A methionine on a helical face, flanked by small alanine and glycine residues and bordered by acidic side chains, marked the binding site on the target, barstar from Janthinobacterium. Barstar is the inhibitor of the ribonuclease barnase.

Target sequence: MKKIDIFVCSDTEIRSCASWQDAFDSFPVTGITLPGELDFASLGQLLTHSTASVLRPVPILGGDLYVFSTAIGQALDRIAADDLADIAVAWAQTAPWAGLEVNPVDLAGFLMELKANWHRSATPDKALFLWLDA

Starting minibinder, 84 residues: SLEELREDLKLLFKAAKKVVEKVEREGREDVYDVFADPEKFERYVREVIEEEGLEIPEDRLREFLRKFADGEFPPELFIEAFRQ

Backbone model:
């Protein structure tokens, strides 16, 4: 099982945190636990219709932190909530999860929460930061 | 089948969005209170399904309703997402 958390904040804000707990206590956060590796390249392609890289490492806080390309947040703004179900089902079928039981309903809920947290953040220059809890 | 799951899930999210619209249009209840009350939410969802003529298997509907009732789908975030 892999646990991930995505939080919404600016680069300045995350670099001002003293710890992971500071970040998780301070910013909107969306989490999910799933079997196997999450295929964020495929998710990026489904959301943006582009094969461009979607994650960049951010080497701070002593862990596996990444930031999503700005195209992902823009896609969350554009895609209607009731269309996220199609994306969740397609994402559940991607090759890293072939032969694993991944519930598309849980992926749809994850994307809905991510969209909501992205939208409700008023932080200037907000971005989506991914923490992988390996 | 996967195609059936995709259609069912899409219709369920559509129905929940229609509940937000219906509750806000009628102005009789707070939409958050509706989503937070499992019995009330179920009634509204089933009303919308009937009004829209949606065909959704009962087992899919019950799983969806359980996600809200158990707090796996937080009402405040889902309502926020549906309002966009």
């Amino acid at each position: 099982m892999k646990k991930i958390d995505i939080f919404v904040c600016s680069d300045t804000e995350i670099r001002s945190c003293a710890s992971w707990q500071d970040a998780f206590d301070s910013f909107p956060v969306t989490g999910i636990t799933l079997p196997g590796e999450l295929d964020f390249a495929s998710l990026g392609q489904l959301l943006t219709h582009s094969t461009a890289s979607v994650l960049r490492p951010v080497p701070i806080l002593g862990g596996d932190l990444y930031v999503f390309s700005t195209a992902i947040g823009q896609a969350l703004d554009r895609i209607a909530a009731d269309d996220l179900a199609d994306i969740a089902v397609a994402w559940a079928q991607t090759a890293p999860w072939a032969g694993l039981e991944v519930n598309p309903v849980d992926l749809a809920g994850f994307l809905m929460e991510l969209k909501a947290n992205w939208h409700r953040s008023a932080t200037p220059d907000k971005a989506l930061f991914l923490w992988l809890d390996a | 089948s996967l195609e059936e799951l995709r259609e069912d899930l899409k219709l369920l999210f559509k129905a929940a969005k229609k509940v937000v619209e219906k509750v806000e249009r009628e102005g009789r209840e707070d939409v958050y209170d509706v989503f937070a009350d499992p019995e009330k939410f179920e009634r509204y969802v089933r009303e919308v399904i009937e009004e829209e003529g949606l065909e959704i298997p009962e087992d899919r509907l019950r799983e969806f309703l359980r996600k809200f009732a158990d707090g796996e789908f937080p009402p405040e975030l889902f309502i926020e997402a549906f309002r966009q």

Each mutant was compared with the baseline, the best design up to that point. All structures and binding changes were computed by a model rather than measured.

The first mutation was R to Y at position 6, in binder helix 1, where arginine touched target V89 and formed a salt bridge with D86. Predicted affinity was far lower, and no reliable complex emerged. Losing a positive charge beside an acidic surface was a plausible cause.

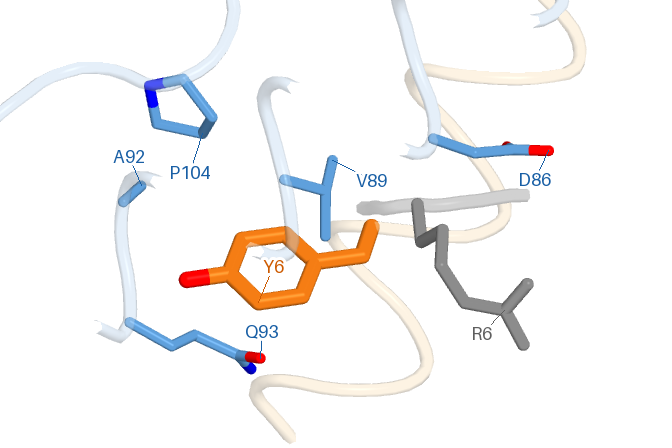
R to Y at position 6, with the old side chain gray, the new one orange, and target residues including D86 and V89 blue. Throughout, dashed lines are the polar contacts of just the one model drawn; some don't hold up in repeat predictions, and the text doesn't count them.

K to M at position 17 replaced a helix 1 lysine paired with target D82. The mutant was predicted to bind much worse and could not be placed with confidence. Methionine has similar reach but no charge, so attraction to the acidic patch may have weakened.

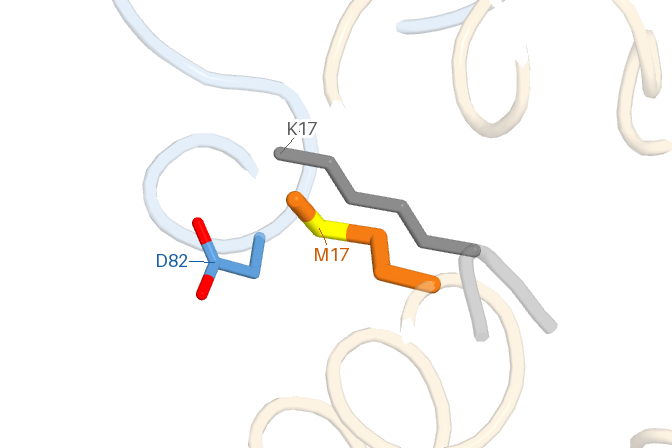
K to M at position 17, beside target D82.

In helix 5, A to E at position 81 changed a residue resting against target M112. Predicted binding was reduced. The glutamate instead touched target A80 and hydrogen-bonded to the backbone of target A81, while binder L77 lost target E113 and R120. A charged group probably suited the methionine surface poorly.

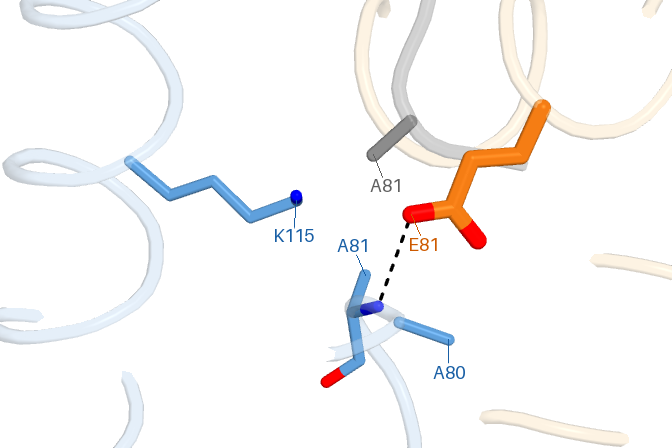
A to E at position 81, with the old binder overlaid on the new pose near target A80, A81 and K115.

K to R at position 67 altered a helix 4 residue that touched target V105 and formed a salt bridge with D106. The result was a predicted loss. Arginine kept both interactions, and binder E76 paired with target R120, but losses elsewhere included the hydrogen bond from binder E63 to target N103. The broader charged group may have disturbed its neighbors.

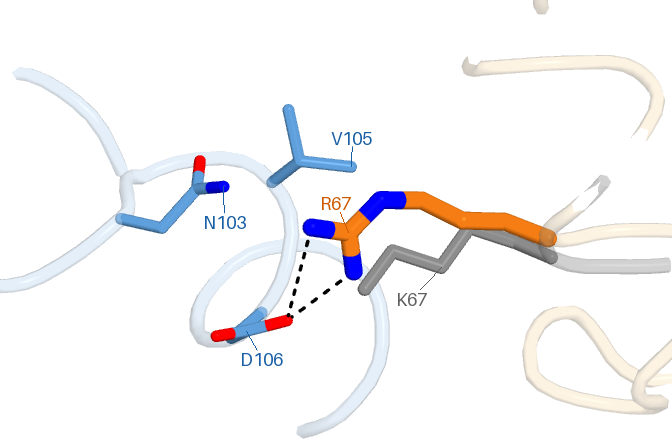
K to R at position 67, with target N103, V105 and D106.

L to Y at position 9 replaced a helix 1 leucine lying against target A85 and V105. This was expected to reduce affinity. Tyrosine retained V105 but lost A85, suggesting that a polar-tipped ring fitted this nonpolar patch less well.

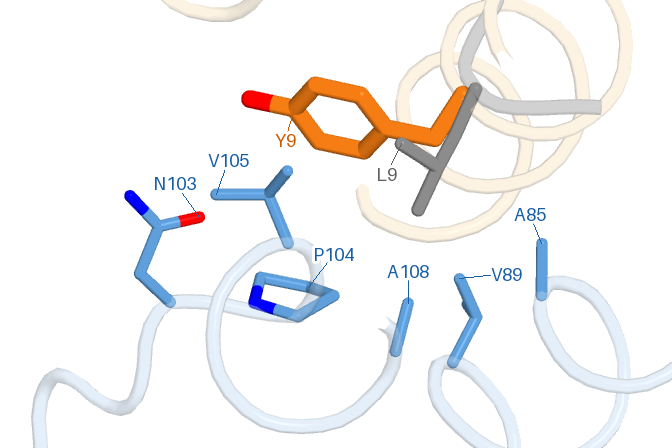
L to Y at position 9, near target A85, V105 and A108.

R to I at position 6 again changed the arginine contacting target D86 and V89. A large predicted loss followed, with no dependable binding arrangement. Neither an aromatic nor a branched side chain had substituted for arginine, which pointed to a need for its charge or flexible reach.

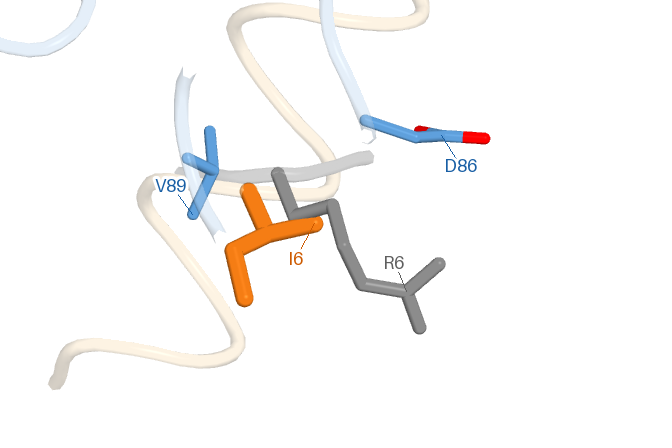
R to I at position 6, with target D86 and V89.

E to H at position 80 replaced a helix 5 glutamate that touched target A116 and hydrogen-bonded to H119. Predicted binding was sharply reduced, and the binder's placement became uncertain. An acid probably complemented target H119 and nearby R120 better than a mostly neutral ring did.

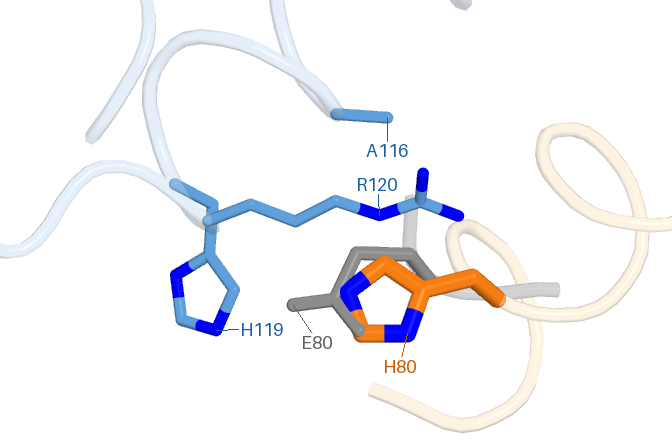
E to H at position 80, facing target A116, H119 and R120.

F to L at position 82 changed a helix 5 residue contacting target A81 and M112. This mutant was predicted to bind better and became the baseline. Leucine kept only M112, while binder K10 gained target D82 and binder F13 gained target A85. The smaller side chain may have let helix 1 settle differently. The salt bridge from binder K17 disappeared, so that pair alone could not explain the earlier result at position 17.

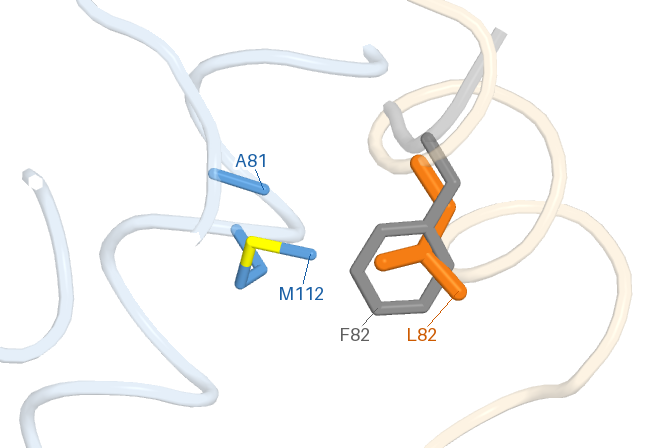
F to L at position 82, beside target A81 and M112.

In helix 1, F to V at position 13 replaced a ring spanning target D82, A85, A108 and M112. Predicted affinity was lower. Valine touched target A81, D82 and M112 but lost A85 and A108. Its short reach and modest helix-forming tendency were both possible causes.

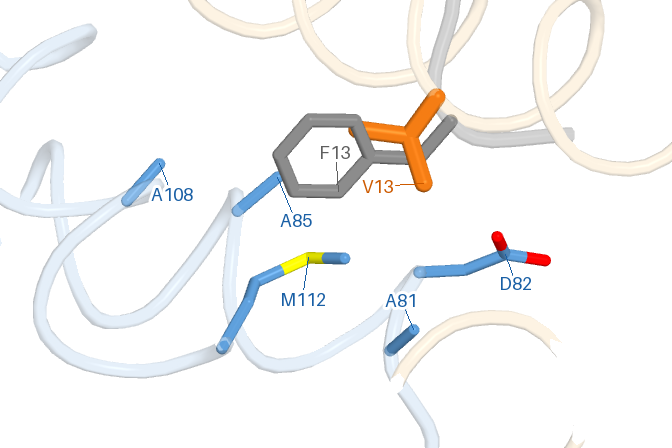
F to V at position 13, with target A81, D82, A85, A108 and M112.

P to N at position 74 altered a proline that touched target E113 from the loop before helix 5. Predicted binding was improved, and the mutation joined L82 in the baseline. Asparagine made no persistent target contact, but binder L77 reached target N117 and binder E80 formed a salt bridge with target R120, although some contacts elsewhere lapsed. Freeing the backbone from proline may have helped position helix 5.

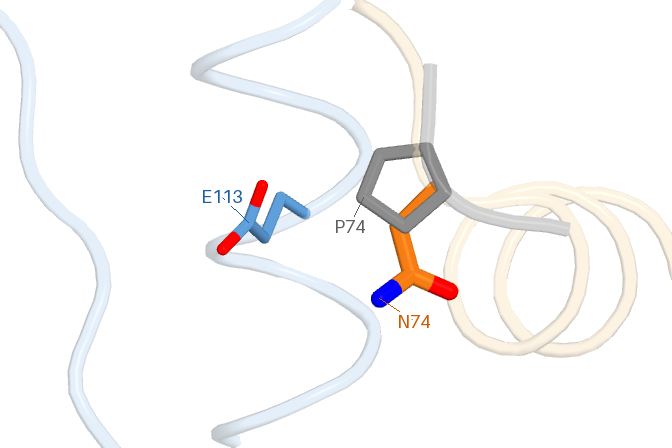
P to N at position 74, near target E113.

L to F at position 2 enlarged a residue at the start of helix 1 that lay against target V89 and Q93. Predicted binding was essentially unchanged, and the baseline kept leucine. Phenylalanine had the same partners, suggesting that this edge of the interface had room for bulk but little use for it.

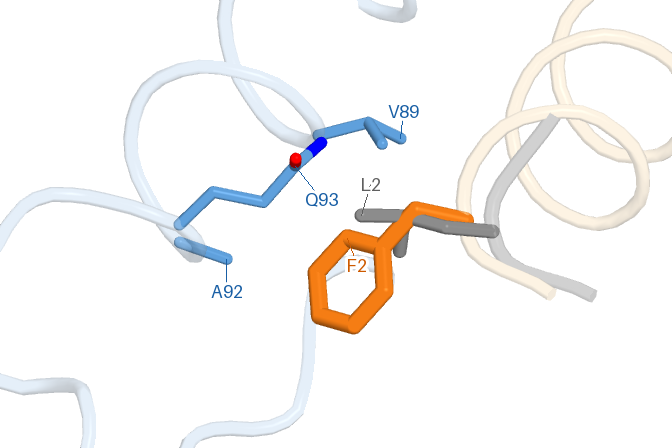
L to F at position 2, with target V89, A92 and Q93.

F to D at position 78 replaced a helix 5 ring in contact with target M112. Predicted affinity was much lower, and no trustworthy complex was obtained. Aspartate presumably removed nonpolar cover from the methionine while bringing negative charge near target E113.

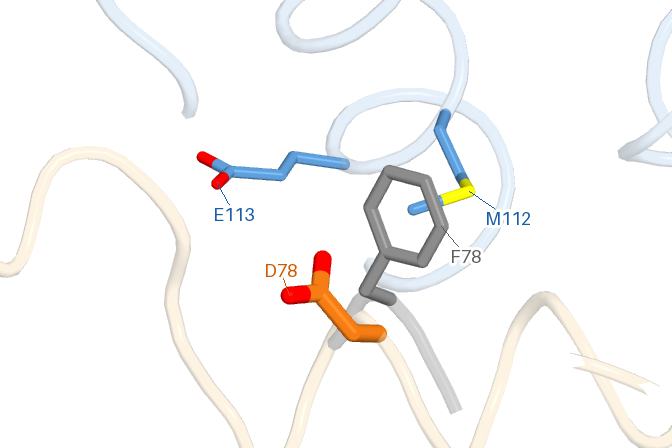
F to D at position 78, beside target M112 and E113.

F to L at position 13 changed the ring that, in the current baseline, touched target A85, A108 and M112. The outcome was a predicted gain, and L13 was carried forward with N74 and L82. Leucine contacted target D82 and A85, binder L9 gained target V105 and A108, and binder K10 gained target A85. Slimmer than phenylalanine, yet longer and better suited to a helix than valine, leucine probably let its neighbors sit closer.

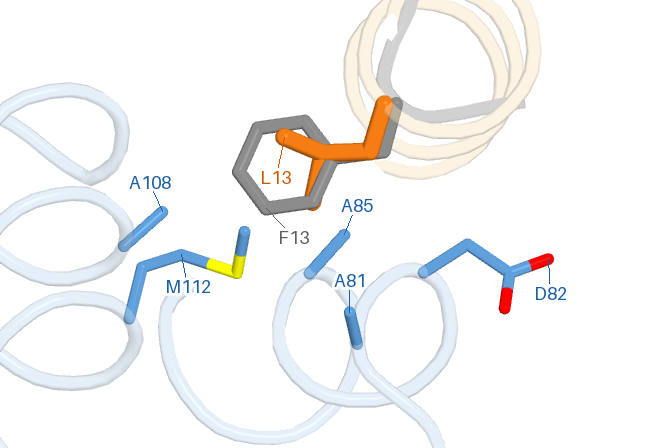
F to L at position 13, among target D82, A85, A108 and M112.

I to V at position 79 shortened a helix 5 residue with no lasting target contact. Predicted affinity stayed about the same, and the mutation was not kept. Valine also remained off the interface, which likely explained the tolerance. Binder F78 gained target E113, while binder E80 lost target A116.

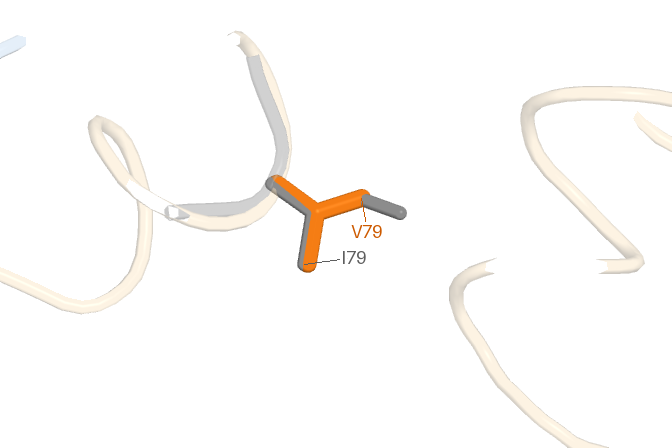
I to V at position 79, with no target residue near enough to draw.

L to Y at position 13 replaced the leucine lying against target D82 and A85. The mutant was predicted to bind far worse. Tyrosine kept both partners and added A108 and M112, but binder L9 lost target A108 and binder K10 lost target A85. The ring may have propped the helix away or buried its hydroxyl unfavorably, despite touching more of the target.

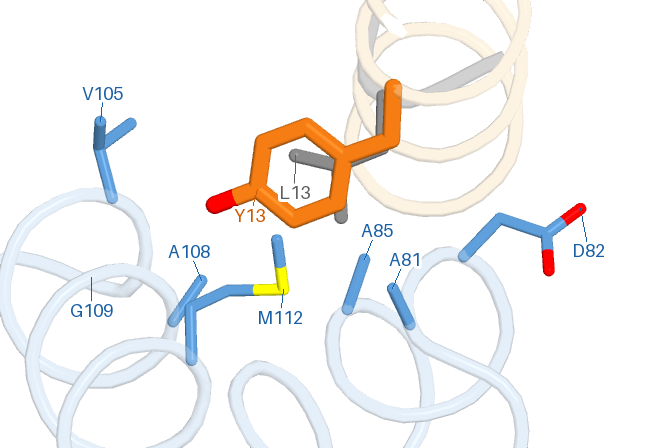
L to Y at position 13, near target D82, A85, A108 and M112.

L to F at position 9 changed a leucine that now met target A85, V105 and A108. Predicted binding was greatly reduced. Phenylalanine kept those partners and some contacts formed elsewhere, but binder K10 and L13 lost target A85, and binder K67 lost target V105. As with tyrosine here, aromatic bulk seemed to fit poorly.

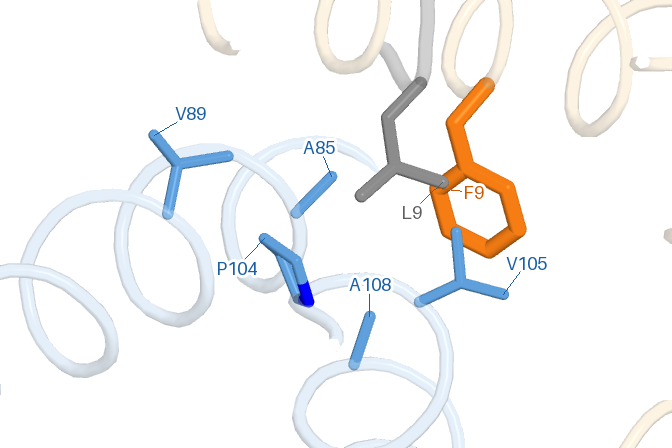
L to F at position 9, with target A85, V105 and A108.

L to I at position 9 changed the shape, but not the size, of the same residue against target A85, V105 and A108. This was expected to reduce affinity. Isoleucine exchanged A108 for target P104, and binder L77 and E80 no longer lay against target R120. Together with the aromatic mutants, this suggested that the patch favored both leucine's size and its branching.

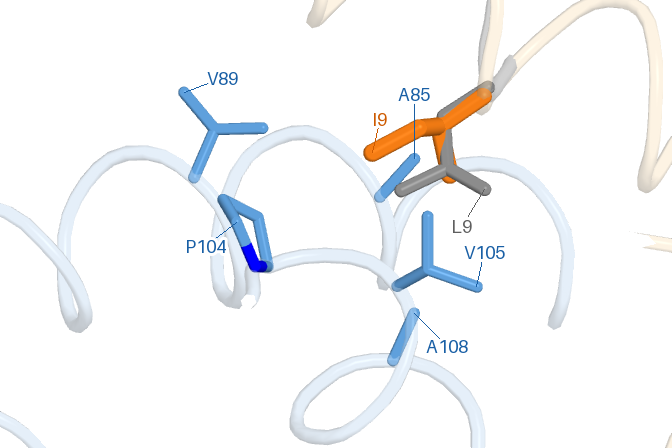
L to I at position 9, beside target A85, P104, V105 and A108.

The best design overall combined F to L at position 13, P to N at position 74 and F to L at position 82. It was predicted to bind far better than the starting design, with a confidently modelled interface.

Final sequence: SLEELREDLKLLLKAAKKVVEKVEREGREDVYDVFADPEKFERYVREVIEEEGLEIPEDRLREFLRKFADGEFNPELFIEALRQ

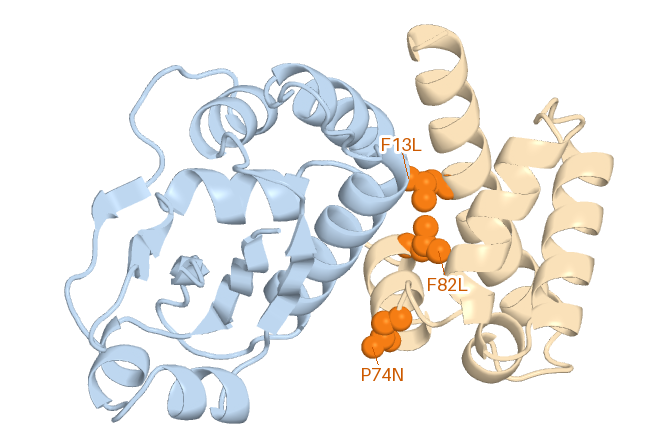
The final complex, with the target pale blue, the binder pale orange and the mutated side chains as orange spheres.

Overall, the predictions favored a closely fitting nonpolar center with complementary charges around it. On binder helix 1, this meant leucine at position 9 against target A85, V105 and A108, and leucine at position 13 against target D82 and A85. On helix 5, it meant nonpolar F78, A81 and L82 around target M112, preceded by a loop with asparagine rather than proline at position 74.

At the rim, the predictions favored keeping binder R6 and K17 near the acidic patch, although neither formed a salt bridge in the final model, where binder K10 paired with target D83 and D86. They also favored lysine at position 67 opposite target D106 and glutamate at position 80 opposite target R120. The changes to avoid were removing those tested charges, placing acids beside target M112, using aromatic residues or isoleucine at position 9, and using valine or tyrosine at position 13.